User: The target is a putative bacterial transposase.

Target sequence: MQRAFKVTLIPNHNQQVLINKTIGCARYVYNRFLALKQELYATEQKTLNYNACSQQLTILKKEIEWLKEVDKFALQNSLKNLETAYKNFFTDLKKSKNKKGVGFPRFKKN

Starting minibinder sequence: MSRLQRIARRRALRAVRELDIDRDEFNESLDEFLDKLAELRGKLSEVRFLFLAHEFGMYVADEMLEERRRREQQ

The two are predicted to dock like this:
Amino acid sequence: MQRAFKVTLIPNHNQQVLINKTIGCARYVYNRFLALKQELYATEQKTLNYNACSQQLTILKKEIEWLKEVDKFALQNSLKNLETAYKNFFTDLKKSKNKKGVGFPRFKKN
Amino acid sequence: MSRLQRIARRRALRAVRELDIDRDEFNESLDEFLDKLAELRGKLSEVRFLFLAHEFGMYVADEMLEERRRREQQ
Repeated sequence: MQRAFKVTLIPNHNQQVLINKTIGCARYVYNRFLALKQELYATEQKTLNYNACSQQLTILKKEIEWLKEVDKFALQNSLKNLETAYKNFFTDLKKSKNKKGVGFPRFKKN
Repeated sequence: MSRLQRIARRRALRAVRELDIDRDEFNESLDEFLDKLAELRGKLSEVRFLFLAHEFGMYVADEMLEERRRREQQ
């Protein structure tokens, strides 16, 4: 019981490797699309909503093989997190409340 | 309203011109946000200021459209 319970709660080496890859890929996708959104606006005054970003992610995965190694929903969740980060920033400012620690989206280092 | 705010406002209004939303409500929300964003101007590049204003405009428009859908379901 305790060993099985412990194994269930604590990832083994292969599971930990996949978790770390997923975190790295999710961070890459988040940062890549943050940059893409800003660059597209700067050059063409266009915006990318979540659906447009998701379509671009599909294209990106064809060009970057290591993105295929992780769960697609984890990568899609990165795009959703980016959208949520902007919405949270806007919501706080719209309410006229000065909330600590809430700012515009920034590139993730880790 | 500064020159940068006028540019940002014009671009955001253009981005939502095809959407069926209350223009006075949108303009009020956008103008309030632009004033608050201008308080952060020293921390923002011109490009980032314009980008955030545009993203906010799309956010407000989406919220207004979603609120209408909820009311129509009641």

Expert: Every structure and binding effect described here is predicted by computation rather than measured.

User: The first trial is Glu32Asp, in the binder's second helix. What happens?

Expert: Predicted binding is essentially unchanged. Glu32 only grazes target Lys94, and the shorter aspartate keeps the negative charge without making a lasting contact. The starting design remains the parent, meaning the best design so far, on which each trial builds.

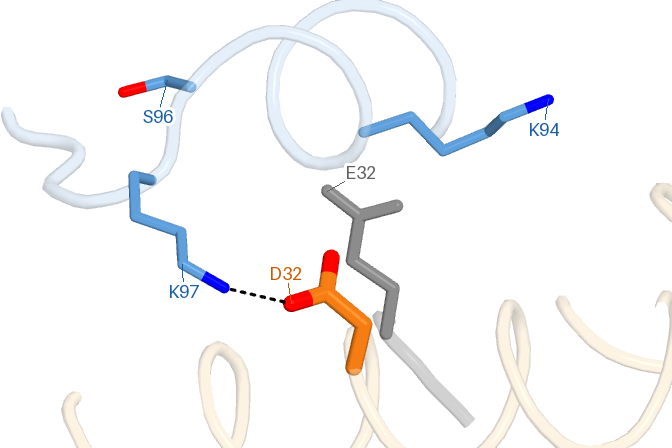
Glu32Asp near target Lys94, Ser96 and Lys97, with the old side chain gray, the new one orange and target residues blue. Only one of the repeated predictions is pictured each time, with dashes for its possible hydrogen bonds; the text goes by what most predictions agree on, which may be fewer bonds.

User: What about Leu40Met in helix 2 together with Val60Ala in helix 3?

Expert: Predicted affinity increases, and the double mutant becomes the parent. Leu40 just brushes target Phe89, whereas the longer, flexible methionine settles against both Phe89 and Leu93. Binder position 60 has no persistent target contact with either side chain. Fuller coverage of the hydrophobic patch is a plausible reason, but the mutations come together, so neither can take the credit alone.

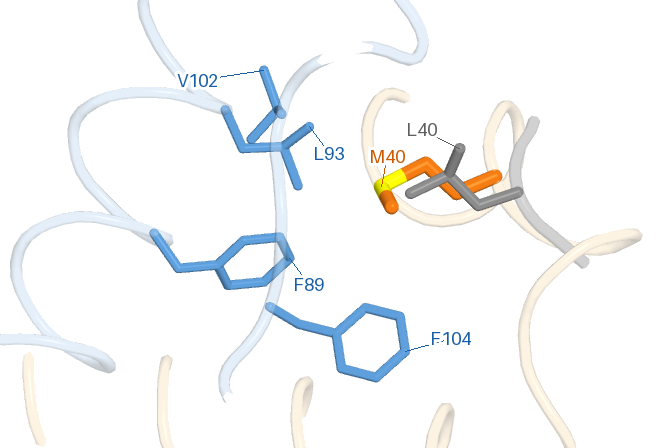
Leu40Met with target Phe89, Leu93, Val102 and Phe104.

User: How does Tyr59Lys, in helix 3, fare?

Expert: The calculation disfavors it, so the parent stays. Tyrosine lies against target Lys87 and Phe90. Lysine still reaches Phe90 and forms a salt bridge with target Glu83, but it loses Lys87 and brings its positive charge near target Lys37. Repulsion and the missing ring probably outweigh the new ion pair.

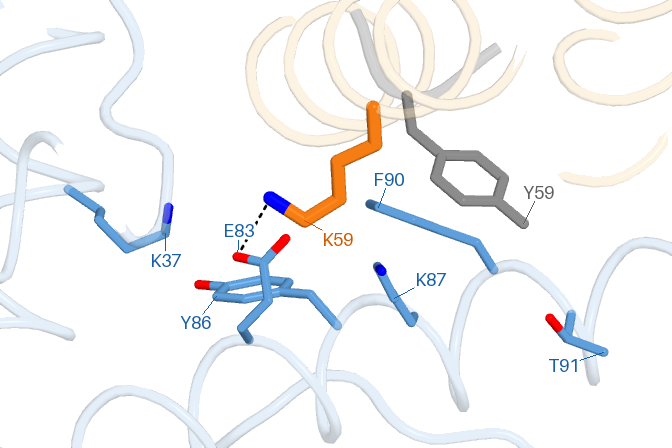
Tyr59Lys with target Lys37, Glu83, Lys87 and Phe90.

User: And Arg11Tyr, in helix 1?

Expert: Predicted binding is sharply reduced, and the mutation is dropped. Arg11 hydrogen bonds to target Tyr41 and rests against Gln45. The variant cannot be placed reliably on the target, so its contacts are unknown. A rigid ring may be unable to reproduce arginine's long, flexible reach to a hydrogen-bond partner.

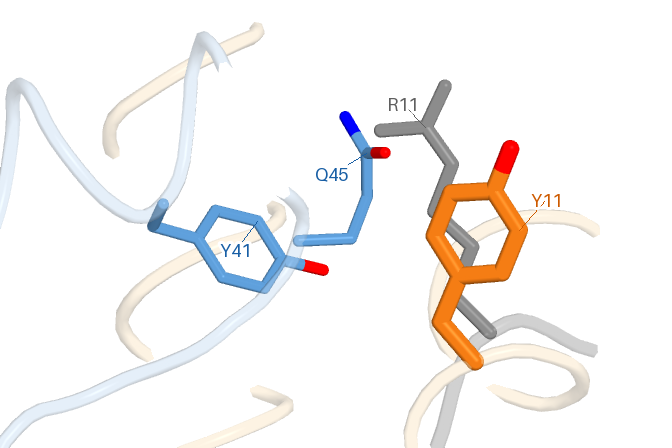
Arg11Tyr beside target Tyr41 and Gln45.

User: What does Phe56Glu do in helix 3?

Expert: It causes a large decrease in predicted affinity. The parent's phenylalanine, which is retained, sits against target Phe90 and Lys94, while the variant has no dependable bound structure. Glutamate could in principle pair with that lysine, but replacing a ring with a charge beside Phe90 likely costs much more.

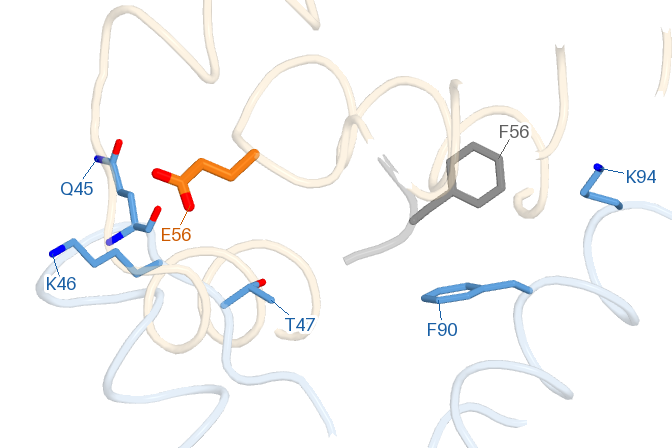
Phe56Glu laid onto the parent's pose, with target residues including Phe90 and Lys94.

User: Suppose Phe51Lys and His54Ile are combined, both in helix 3?

Expert: The pair is strongly disfavored by the calculation and is not kept. Phe51 nestles among target Lys37, Gln38, Tyr41 and Tyr86, and binder His54 also leans on Tyr41. How the variant would sit is unresolved. Trading a well-surrounded ring for a positive charge near target Lys37 looks costly, though this trial cannot separate the two mutations.

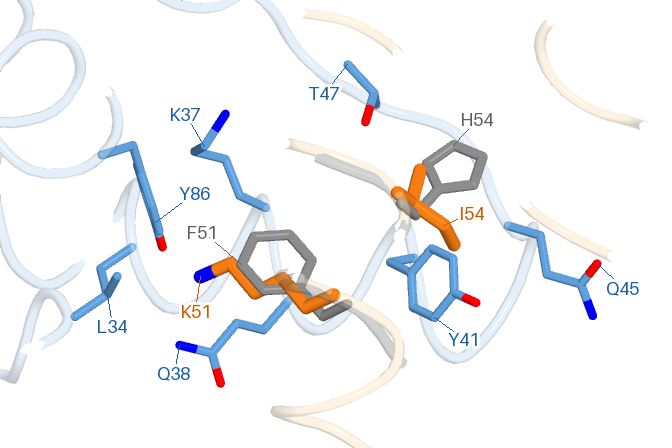
Phe51Lys and His54Ile laid onto the parent's pose, with target Lys37, Gln38, Tyr41 and Tyr86.

User: What is the result of Phe33Glu, in helix 2?

Expert: Predicted affinity decreases steeply, so Phe33 stays. Its ring covers target Phe90 and Leu93, and no trustworthy complex emerges with glutamate. Those nonpolar side chains presumably offer a carboxylate nothing in return for the water it would have to shed.

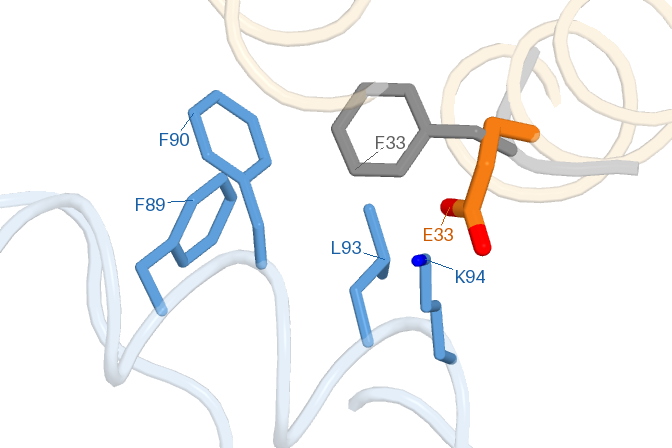
Phe33Glu with target Phe89, Phe90, Leu93 and Lys94.

User: How about Glu55Ile, in helix 3?

Expert: Predicted binding is reduced, and the parent stands. Glu55 forms a salt bridge with target Lys37, hydrogen bonds to Thr47, and lies against Thr47 and Phe90. The variant's placement is uncertain, but an isoleucine side chain can make neither polar interaction, which may explain the loss.

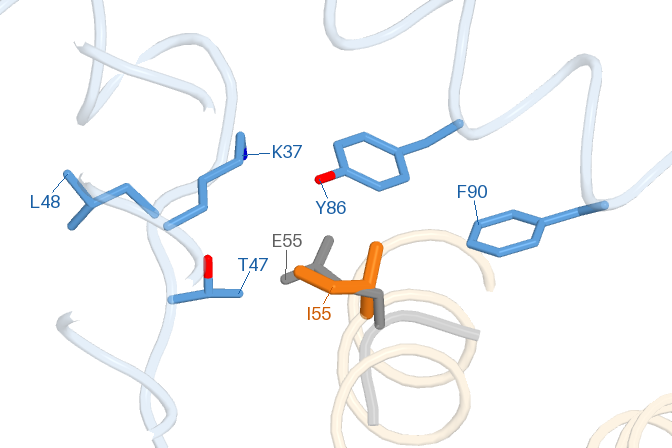
Glu55Ile with target Lys37, Thr47, Tyr86 and Phe90.

User: What follows from Ala12Val, in helix 1?

Expert: The calculation favors it, and Val12 joins the parent. Neither alanine nor valine makes sustained contact with the target, so the contacts do not explain the gain. An effect on packing within the binder is possible, but speculative.

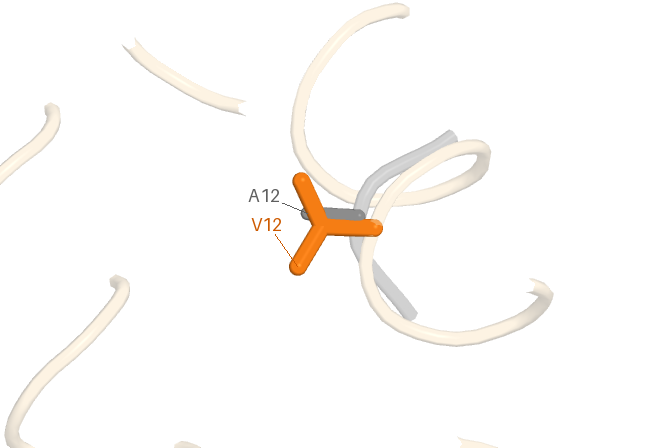
Ala12Val, with no target residue close enough to be drawn.

User: And Met58Ile, in helix 3?

Expert: Here predicted affinity decreases, so methionine is kept. Both side chains rest on target Thr47, leaving no obvious cause in the contacts. Isoleucine branches close to the backbone and may fit this helical site less comfortably.

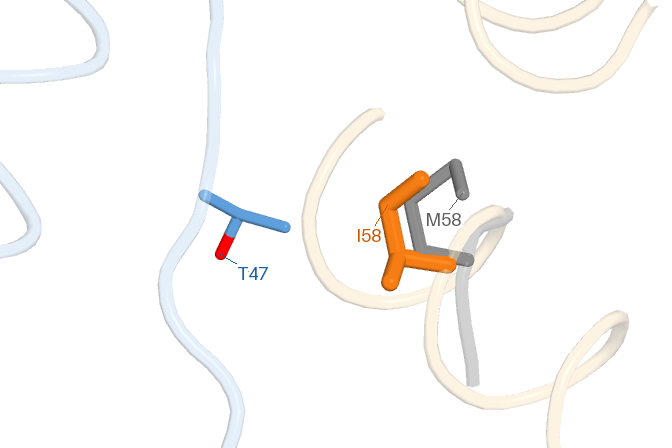
Met58Ile beside target Thr47.

User: What happens with Glu32Arg, in helix 2?

Expert: Predicted binding is greatly reduced, and Glu32 remains. The glutamate only skims target Lys94, yet the arginine variant has no well-defined binding arrangement. Since aspartate is tolerated here, the likely problem is a long, positive side chain facing a lysine-rich stretch of the target.

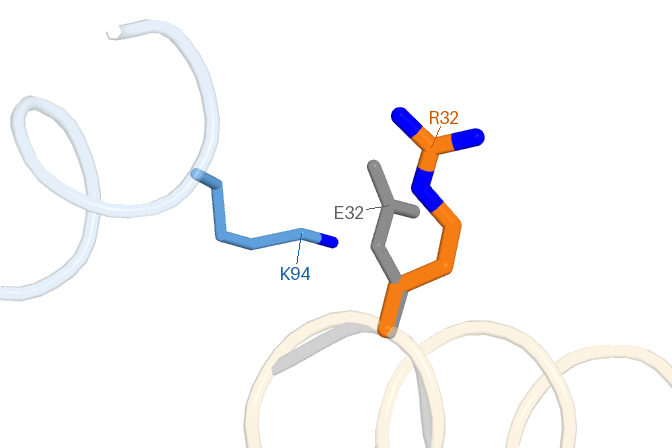
Glu32Arg laid onto the parent's pose, near target Lys94.

User: What about Lys36Asp, in the same helix?

Expert: Predicted binding is improved, making this the new parent. Lys36 lies against target Leu93. Aspartate preserves that contact and also meets target Lys99, forming a salt bridge. Nearby, binder Glu39 and Met40 now touch Lys99, and binder Lys43 hydrogen bonds to the backbone of target Lys100, while binder Leu52 loses contact with target Phe104. The charge reversal seems to draw this basic part of the target against the binder.

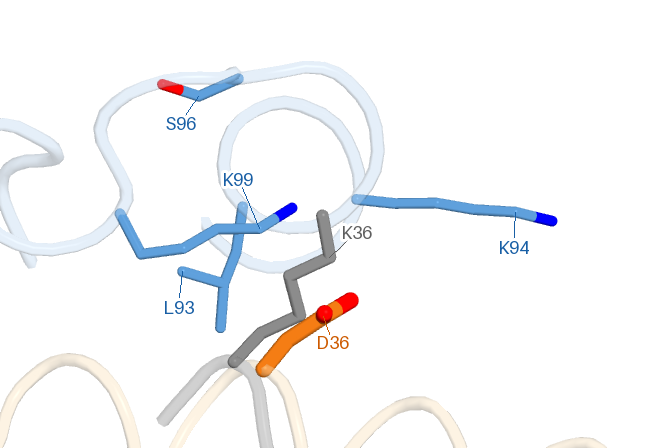
Lys36Asp with target Leu93, Lys94, Ser96 and Lys99.

User: How does the neighboring mutation Leu37Thr fare?

Expert: The calculation strongly disfavors it, so leucine stays. Leu37 presses against target Phe89 and Leu93, whereas threonine scarcely reaches Leu93. Binder Asp36 also loses its contacts with target Leu93 and Lys99, including the salt bridge. New contacts from binder Leu52 to target Phe90 and binder Glu55 to target Tyr86 do not compensate. Leucine's nonpolar bulk may hold this part of helix 2 in position for its neighbors.

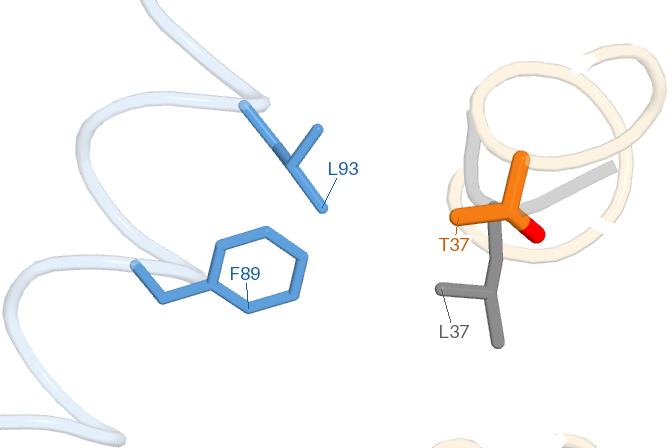
Leu37Thr beside target Phe89 and Leu93.

User: What does Arg11Phe do in helix 1?

Expert: Predicted affinity decreases sharply, and the parent is retained. Arg11 has its hydrogen bond to target Tyr41 and its contact with Gln45, while the variant yields no reliable complex. With tyrosine faring similarly, this site appears to need arginine's reach and polar tip, or perhaps its charge, more than aromatic bulk.

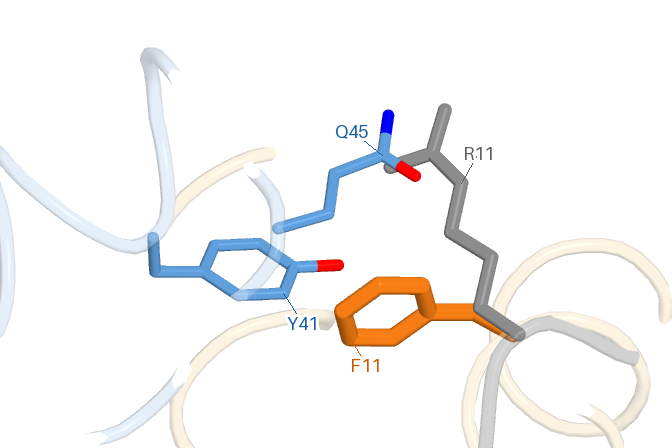
Arg11Phe laid onto the parent's pose, with target Tyr41 and Gln45.

User: And Glu55Arg, in helix 3?

Expert: Predicted binding is much reduced, so the mutation is set aside. Glu55 pairs with target Lys37 and hydrogen bonds to Thr47. The variant's bound structure is too uncertain to read, but arginine would plausibly turn attraction to Lys37 into repulsion.

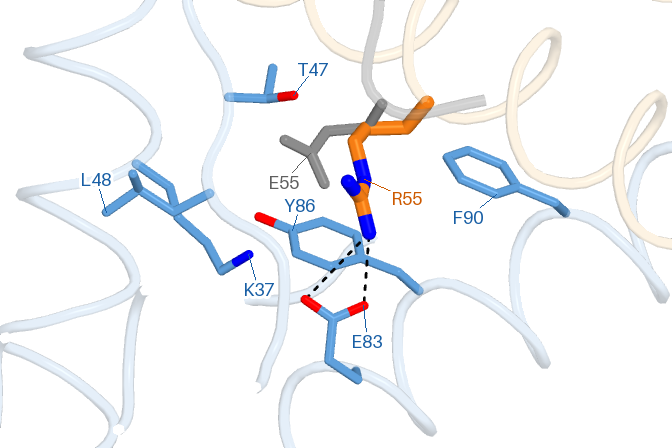
Glu55Arg with target Lys37, Thr47, Glu83 and Tyr86.

User: What does Glu55Ile do on the current parent, which now includes Val12 and Asp36?

Expert: It is again disfavored by the calculation, though less severely than arginine, and Glu55 is kept. This time isoleucine can be placed, lying against target Thr47, Tyr86 and Phe90. That packing apparently cannot replace the salt bridge to Lys37 and the hydrogen bond to Thr47. The order fits a charge preference: negative first, then neutral, then positive.

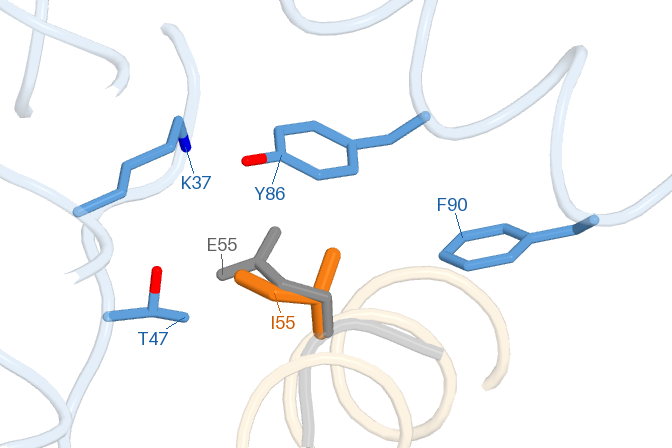
Glu55Ile among target Lys37, Thr47, Tyr86 and Phe90.

User: How about Tyr59Phe, in helix 3?

Expert: Predicted affinity stays about the same, and the parent keeps tyrosine. Both rings lie against target Lys87 and Phe90. Taken with the lysine result, this suggests that the ring matters here and the hydroxyl adds little.

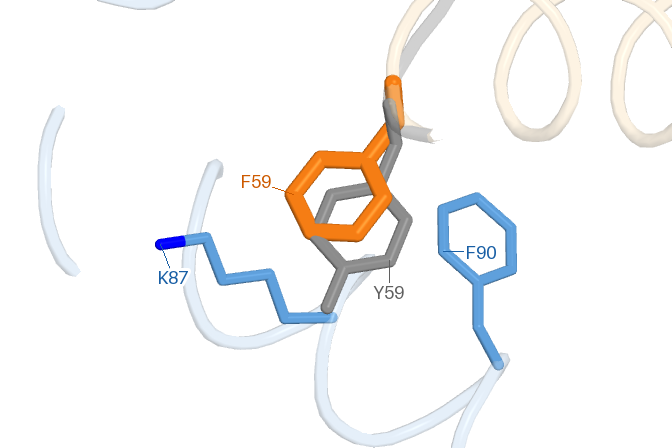
Tyr59Phe beside target Lys87 and Phe90.

User: Which design ranks best overall?

Expert: It is the one carrying Ala12Val, Lys36Asp, Leu40Met and Val60Ala. Its predicted binding is greatly improved over the start, and its interface is modelled with confidence.

Its sequence is: MSRLQRIARRRVLRAVRELDIDRDEFNESLDEFLDDLAEMRGKLSEVRFLFLAHEFGMYAADEMLEERRRREQQ

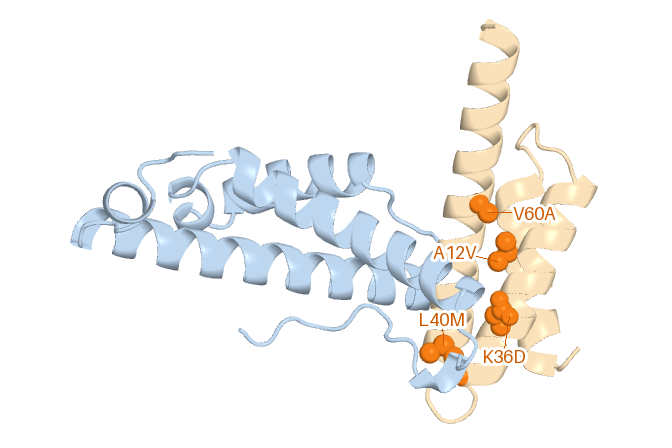
The whole final complex, with the target pale blue, the binder pale orange and side chains that differ from the start as orange spheres.

User: What does this target want from a binder?

Expert: The predictions favor large nonpolar side chains over target Phe89, Phe90 and Leu93, supplied by binder Phe33, Leu37, Phe56 and an aromatic ring at 59. Binder Met40 joins that patch, though it is tested only alongside Ala60. Binder Phe51 and His54, changed only as a pair, cover the area around target Tyr41. Away from the interface, valine is preferred to alanine at binder position 12.

Around this packing, the calculations favor matched polar groups: binder Arg11 reaching target Tyr41, binder Glu55 pairing with target Lys37, and binder Asp36 pairing with target Lys99, with either acidic residue at binder position 32. In the binder, they argue against positive charge near the target's lysines at 32, 55 or 59, glutamate at 33 or 56, a small polar residue at 37, aromatic rings at 11, and isoleucine at 55 or 58.